Target, a reactive intermediate/imine deaminase from Chitinophagaceae (possibly one domain of it): MDYKMKKLITIAVMGLLIMTAYAQTDNAGSKPFSNYTEYKGLVFVAGQIGNADAGFSEEVRQALNNVNAILKQAGTSMKKVLNVTVYLRNMQQIDEFNSIYQIYFQAPYPARTCVAVSDLVKRANVEISVIAVK

Starting minibinder, 63 residues: EEEADFRNTEEEPEGNEQIVELIGEAAEQGEDVVTDEQWAELESIVKKRGHKAALKFLKEVLQ

The two are predicted to dock like this:
Amino acid sequence: MDYKMKKLITIAVMGLLIMTAYAQTDNAGSKPFSNYTEYKGLVFVAGQIGNADAGFSEEVRQALNNVNAILKQAGTSMKKVLNVTVYLRNMQQIDEFNSIYQIYFQAPYPARTCVAVSDLVKRANVEISVIAVK
Amino acid sequence: EEEADFRNTEEEPEGNEQIVELIGEAAEQGEDVVTDEQWAELESIVKKRGHKAALKFLKEVLQ
């Protein structure tokens, strides 16, 4: 394989990789935010919700399962979560939330903030964001 | 003074990690194998007996 042929193959491969990268960033996931970002060994997981119509307990499990899936994608796990931020539309559901939450997290627990908010995306009743180490 | 070695945990996955994995797998398959009563019992077992007992219970439910 001569020099011109190697150069043409290299250019074609680089072009294909660029096209593939653009295709992977487009259609189904074309939102103005990432599921997670990473900086200096920290993983920042975007807020996750469940199906608001599933019943609160199932909605919470869905949100936590989504958090776990993103952590696995990022190469980490629930065990390595340092901080959890919980948004609830109704603080009266905090005890029900905690009962489910303790299935997913074990001592030593991450730091946590839980606040009540007037509304969440897609009329969710819960949204959960985490920061973990890799 | 081997503090770095203490942080190197080569232990088996924690009970909560195995529970989370099983729940995720069951949810992906759309299996309706965990009833509301069983969810409530799982929550109670975690509170009273911890994650190792809860994992054993969940494995029995999902068989």

The site spanned two helical stretches of the target and their neighbouring loops. The binder's first helix laid V20 and I23 against target Y104, its second covered target I103 with L42, E43 and V46, and its third offered H51 to the backbone of target Q102.

All structures and outcomes here came from computation, and no affinity was measured. Swaps always refer to the binder, and residues numbered above 63 belong to the target. Each step was compared with the parent sequence, the best design up to that point.

## Step 1: Positions 14, 17 and 23

Checked in silico, E14I/E17Q/I23W looked like a large downgrade. In helix 1, E17 had rested against K79 and I23 against Y104, but the variant could not be placed reliably on the target. Removing acids near a lysine, or crowding Y104 with tryptophan, may have been responsible.

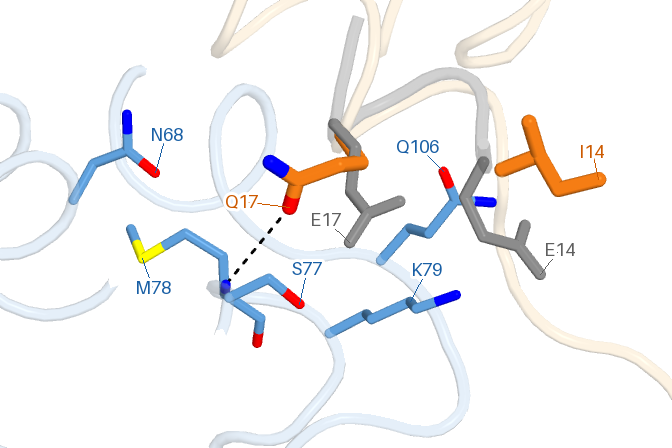
E17Q and E14I near target K79 and Q106, with old side chains gray, new ones orange and target residues blue. In every panel, a dashed line is a polar contact in that particular model; only those that persist from model to model count as bonds in the text.

## Step 2: Positions 9, 20 and 43

The T9V/V20S/E43D variant's predicted binding fell far below the parent sequence's. V20 had touched N68 and Y104, and E43 had lain against S99 and I103. No dependable binding mode remained, perhaps because polar serine and shorter aspartate covered this partly greasy surface poorly.

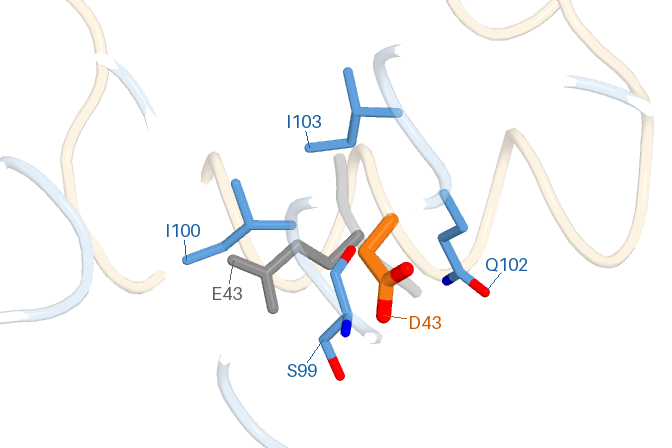
E43D beside target S99 and I103, with the variant laid onto the earlier pose.

## Step 3: Along helix 1

Incorporating N16Q/E17D/I19A/I23K was predicted to reduce affinity sharply. N16 had hydrogen-bonded to Q106 and the Y104 backbone, while I23 had met Y104. The variant's placement was uncertain, and bringing a charged lysine to that aromatic patch was one possible cause.

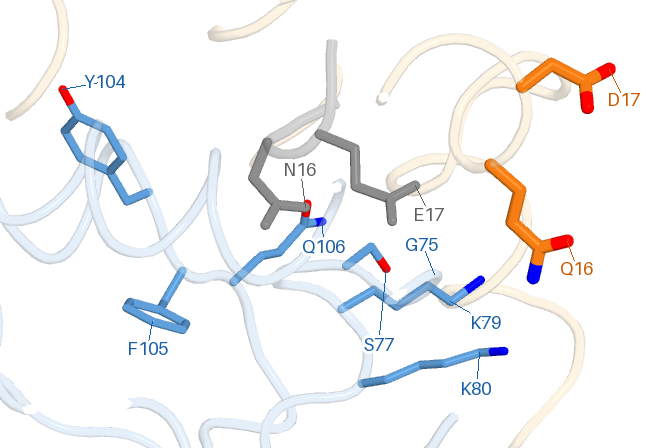
N16Q and E17D near target K79, Y104 and Q106, superimposed on the earlier pose.

## Step 4: Positions 7, 16 and 24

In silico, R7Y/N16M/G24T looked like an upgrade, and it became the parent sequence. M16 traded asparagine's hydrogen bonds for packing against K79, Y104, F105 and Q106, suggesting that this niche suited a flexible, nonpolar side chain. T24 grazed N65 and N68, Y7 made no lasting contact, and binder H51 gained a hydrogen bond to the I103 backbone. No single swap could be credited.

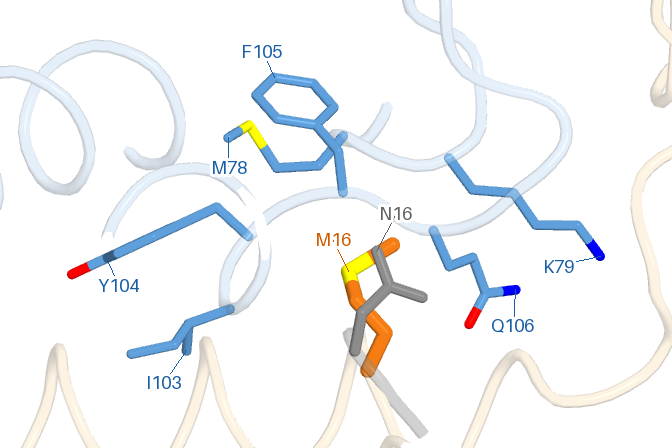
N16M among target K79, Y104, F105 and Q106.

## Step 5: Positions 5, 17, 19 and 20

The D5S/E17I/I19W/V20F variant greatly underperformed the parent sequence in modelled binding. No convincing complex emerged. Isoleucine could not reproduce E17's hydrogen bond to S77, and two aromatic rings may have been too bulky where I19 had skimmed I103 and V20 had met N68 and Y104.

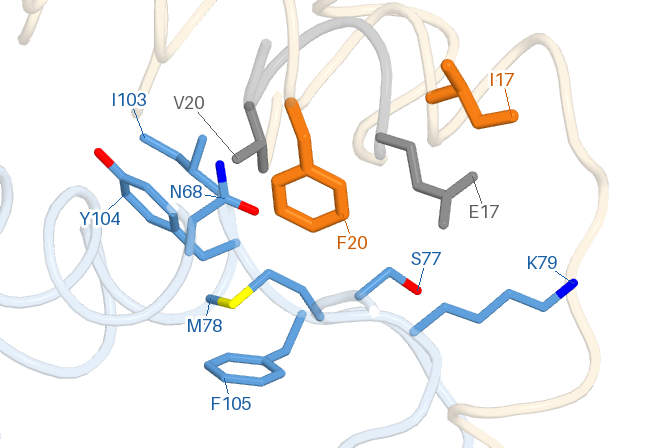
V20F and E17I near target N68, S77 and Y104, overlaid on the earlier pose.

## Step 6: Positions 4, 13 and 23

Incorporating A4P/P13L/I23L lowered the expected affinity. Position 13 shifted from K79 to Q106, L23 kept isoleucine's contact with Y104, and binder A27 picked up N65. P4, in the opening loop, had no steady partner. These modest changes did not explain the loss.

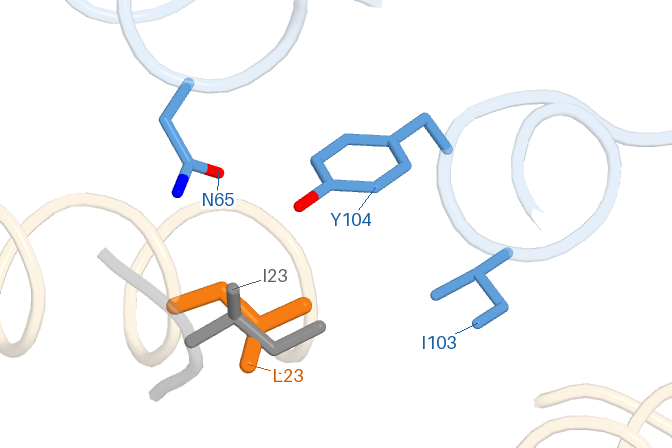
I23L beside target N65, I103 and Y104.

## Step 7: Positions 4, 24 and 51

Checked computationally, A4Q/T24Q/H51W looked like a severe downgrade. H51 had hydrogen-bonded to the backbone of Q102 and I103, and the variant found no reliable fit. Tryptophan's larger ring system plausibly disturbed that geometry, although the longer Q24 could also have interfered.

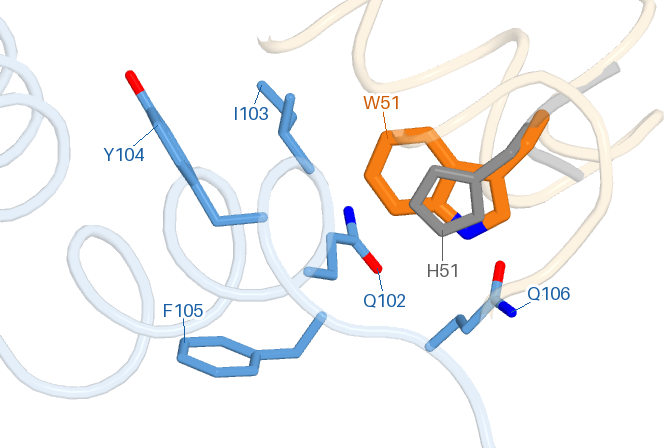
H51W near target Q102, I103 and Q106, placed on the earlier pose.

## Step 8: Positions 4, 14, 21 and 34

The A4P/E14D/E21D/V34I variant outperformed the parent sequence in predicted binding and replaced it. E21 had only formed a salt bridge with K72. D21 kept the bridge, packed against that lysine and hydrogen-bonded to N68, so the shorter acid may have fitted better. The other swapped residues made no steady contact. On helix 2, W39 gained a contact with I103 as V46 lost one.

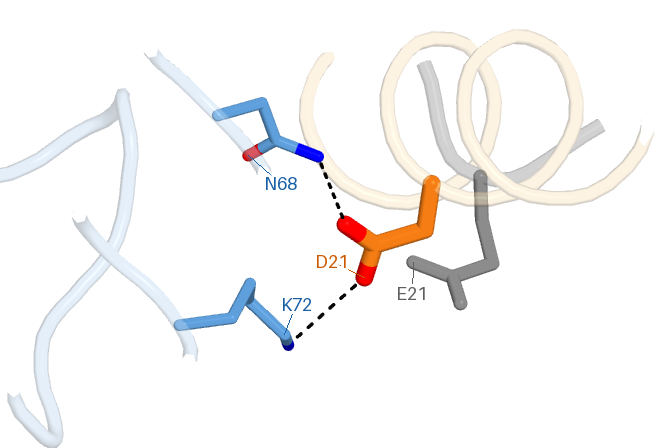
E21D facing target N68 and K72.

## Step 9: Positions 21, 23, 24 and 39

Incorporating D21E/I23L/T24G/W39F left predicted affinity about the same, so the parent sequence stayed. Positions 21 and 24 lost their hydrogen bonds to N68, and F39 kept target R61 but let go of I103. Firmer packing of L23 on Y104 and V46's return to I103 may have compensated, and the salt bridge to K72 survived.

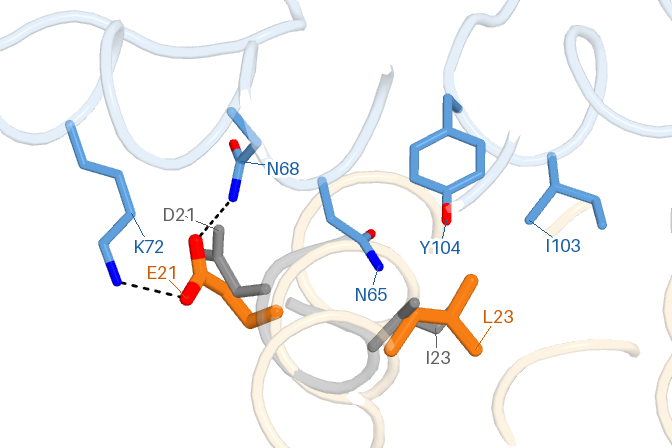
D21E and I23L near target N68, K72 and Y104.

## Step 10: Positions 8, 13 and 23

Modelled together, N8G/P13L/I23L looked like an upgrade and was carried forward. L13 reached K79 and Q106, where proline by then had no steady contact, and L23 settled against Y104. G8 brushed the target's Q106–P108 loop, and binder Y7 and E12 engaged Q106, although E43 lost a hydrogen bond to S99. Both leucines had been in the losing variant of step 6, so glycine's flexibility or the changed background may have made the difference.

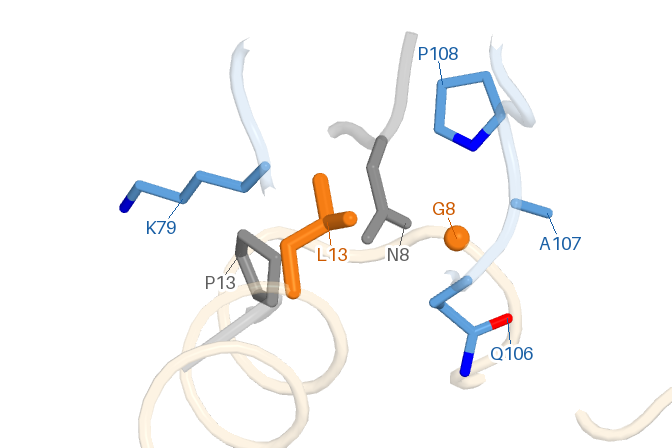
P13L and N8G near target K79 and Q106–P108, with the old binder laid onto the new pose.

## Step 11: Positions 6, 15, 17 and 20

The F6E/G15A/E17D/V20A variant's computed binding surpassed the parent sequence's, and all four swaps were kept. D17 held on to S77 and exchanged a salt bridge with K79 for hydrogen bonds to the M78 and K79 backbone. A20 lost valine's contact with M78 but still touched N68 and Y104, and its backbone bonded to N68. Shorter side chains perhaps let helix 1 sit closer. Neither E6 nor A15 engaged the target steadily.

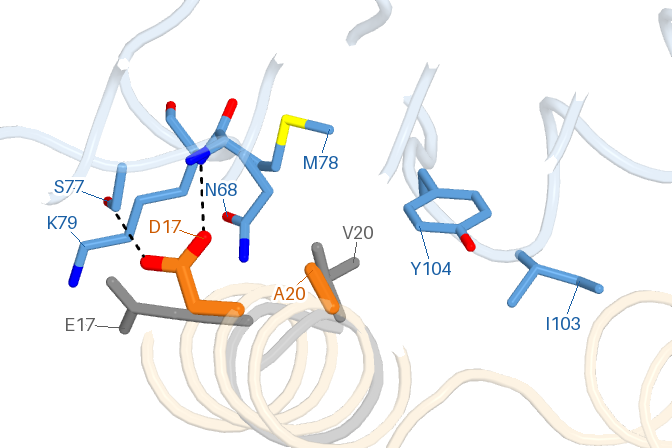
V20A and E17D near target N68, S77, M78, K79 and Y104.

## Step 12: Positions 12, 16 and 21

Incorporating E12L/M16Y/D21A was expected to cut affinity steeply. The complex could not be modelled with confidence. The new side chains could supply neither E12's hydrogen bond to Q106 nor D21's links to N68 and K72, and rigid tyrosine may have overfilled methionine's niche.

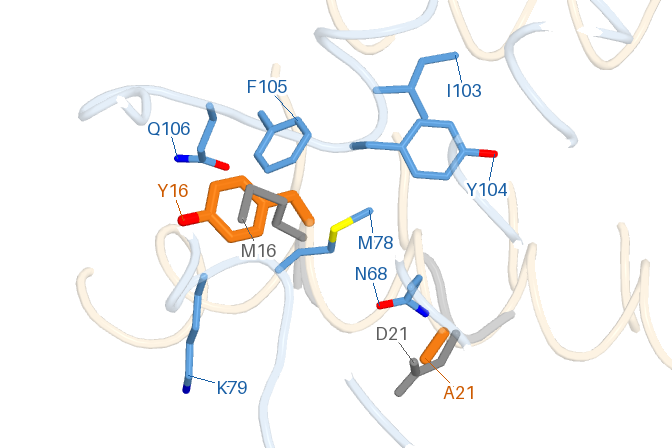
M16Y and D21A near target N68, M78, Y104 and F105.

## Step 13: Positions 14, 43 and 51

Checked in silico, D14E/E43D/H51L looked like a major downgrade. L51 still touched Q106 but lacked histidine's hydrogen bonds to it and to the Q102 and I103 backbone. D43 lost I103 and only skimmed S99. Because E14 preserved the salt bridge to K79, the other two swaps were likelier causes.

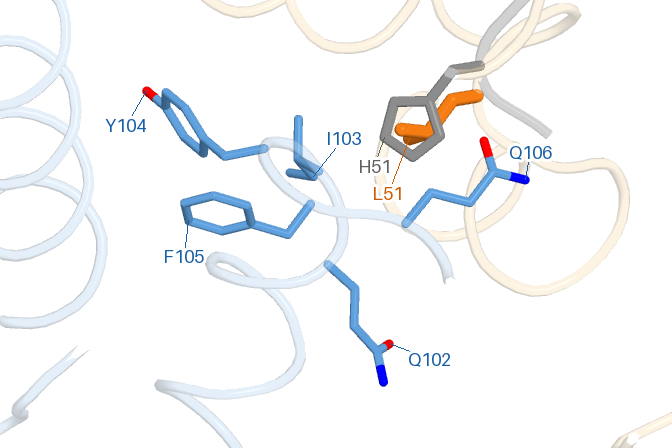
H51L beside target Q102, I103 and Q106.

## Step 14: Positions 7, 12, 21 and 46

The Y7E/E12I/D21N/V46A variant trailed the parent sequence badly in predicted binding. N21 retained the hydrogen bond to N68 but had no charge to pair with K72, and A46 moved from Q102 to I103. E7 lost A107, I12 lost the hydrogen bond to Q106, and binder G8's backbone bond with A107 disappeared. Both the missing charge and the looser hold on the loop probably mattered.

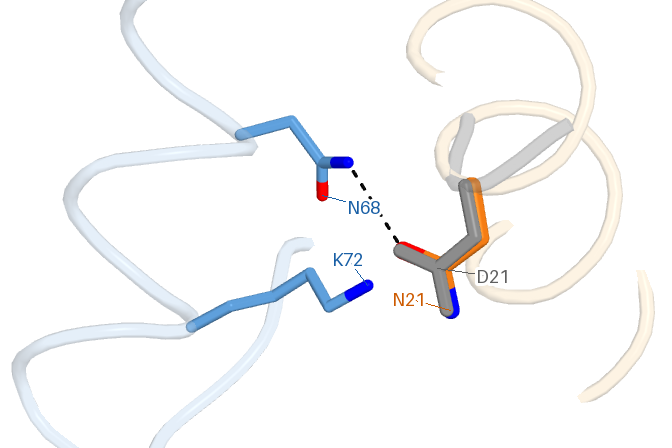
D21N facing target N68 and K72.

## Step 15: Positions 20, 21, 27 and 46

Incorporating A20G/D21S/A27K/V46L greatly reduced computed affinity. G20 no longer packed against N68 or Y104, and glycine tends to weaken helices. S21 offered K72 only a hydrogen bond, while L46 shifted from Q102 to I103. A new salt bridge from K27 to target E58 apparently could not offset the losses.

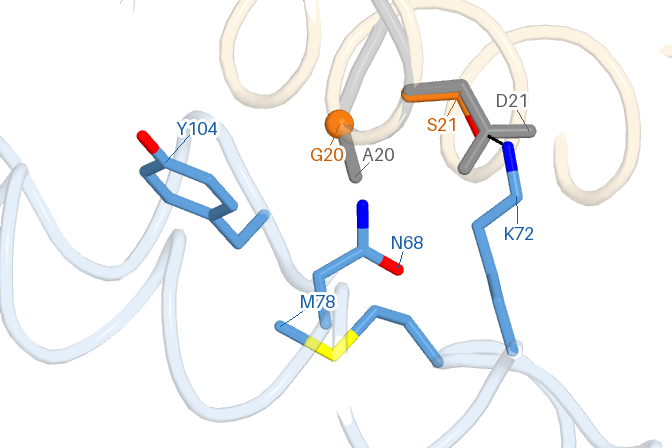
A20G and D21S near target N68, K72 and Y104.

## Step 16: Positions 16, 23, 24 and 42

In silico, M16E/L23V/T24D/L42M looked like a large downgrade. No trustworthy placement remained. Glutamate probably paid a penalty for bringing charge into methionine's niche by M78 and F105, but the partners of Y104 (L23), N68 (T24) and I103 (L42) had changed too.

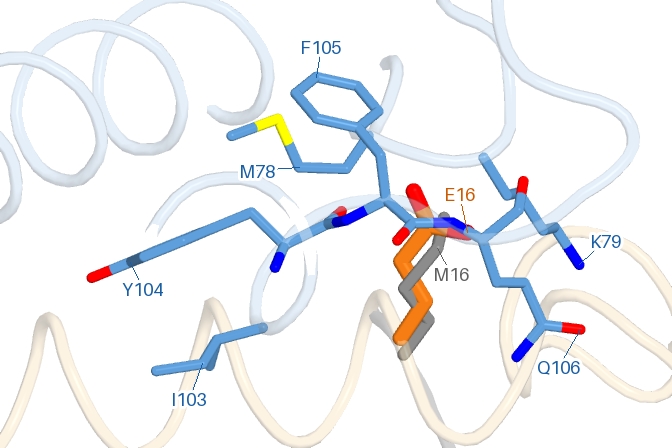
M16E among target M78, K79, Y104 and F105, overlaid on the earlier pose.

## Step 17: Positions 6, 13, 20 and 21

The E6L/L13Y/A20V/D21N variant's modelled binding was far weaker than the parent sequence's. Y13 added hydrogen bonds to the Q106 and P108 backbone, but N21 lost the salt bridge to K72 and V20 lost the backbone bond to N68. Binder D17, though unchanged, lost its hydrogen bonds to S77, M78 and K79, possibly because valine nudged the helix outward.

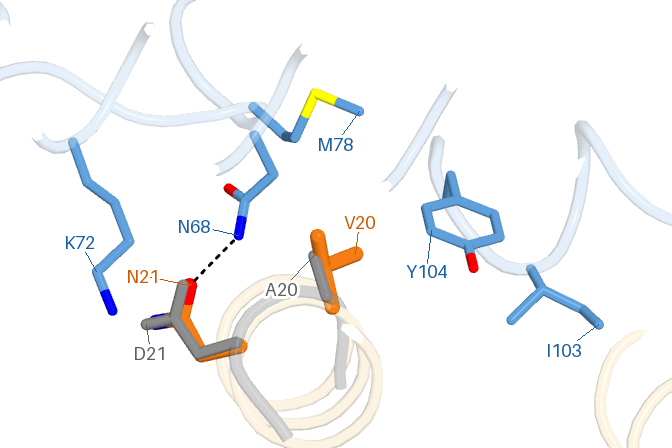
A20V and D21N near target N68, K72, M78 and Y104.

## Step 18: Positions 14, 21 and 46

Incorporating D14A/D21Y/V46N was predicted to reduce affinity. A14 gave up the salt bridge to K79, and Y21 leaned on K72 without pairing with its charge or bonding to N68. N46 gained a hydrogen bond to the Q102 backbone, seemingly too little to replace two acids.

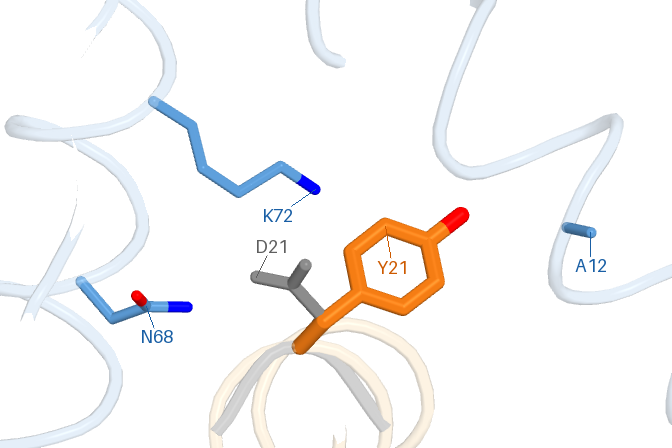
D21Y near target N68 and K72, with the old binder superimposed on the new pose.

## The resulting design

The best design came from step 11, included the swaps from steps 4, 8 and 10, and was predicted to bind far better than the start, with a confidently modelled interface.

Final sequence: EEEPDEYGTEEELDAMDQIADLLTEAAEQGEDVITDEQWAELESIVKKRGHKAALKFLKEVLQ

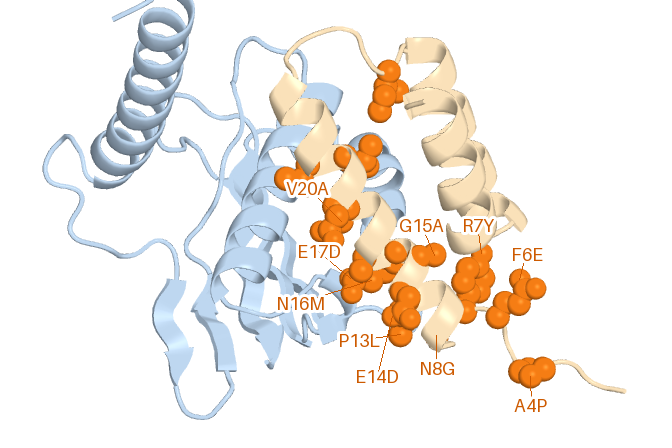
The whole final complex, with the target pale blue, the binder pale orange and side chains that differ from the start as orange spheres.

Because swaps always came in groups, the preferences at single positions were inferences. The predictions favored a nonpolar centre on the binder: flexible M16 by target M78 and F105, small A20 and aliphatic L23 against Y104, and W39, L42 and the long side chain of E43 over I103.

Around that centre, they favored acids at 14 and 21 for target K79 and K72, short D17 for the S77–K79 stretch, and H51 for the Q102 and I103 backbone. Binder T24 added a hydrogen bond to N68, while aromatic Y7, flexible G8, polar E12 and nonpolar L13 held the target's loop at Q106 and A107.

The predictions disfavored variants that removed the charge at 21, put a charge or ring at 16, placed glycine, serine or phenylalanine at 20, shortened E43, or replaced H51 with a hydrophobic residue.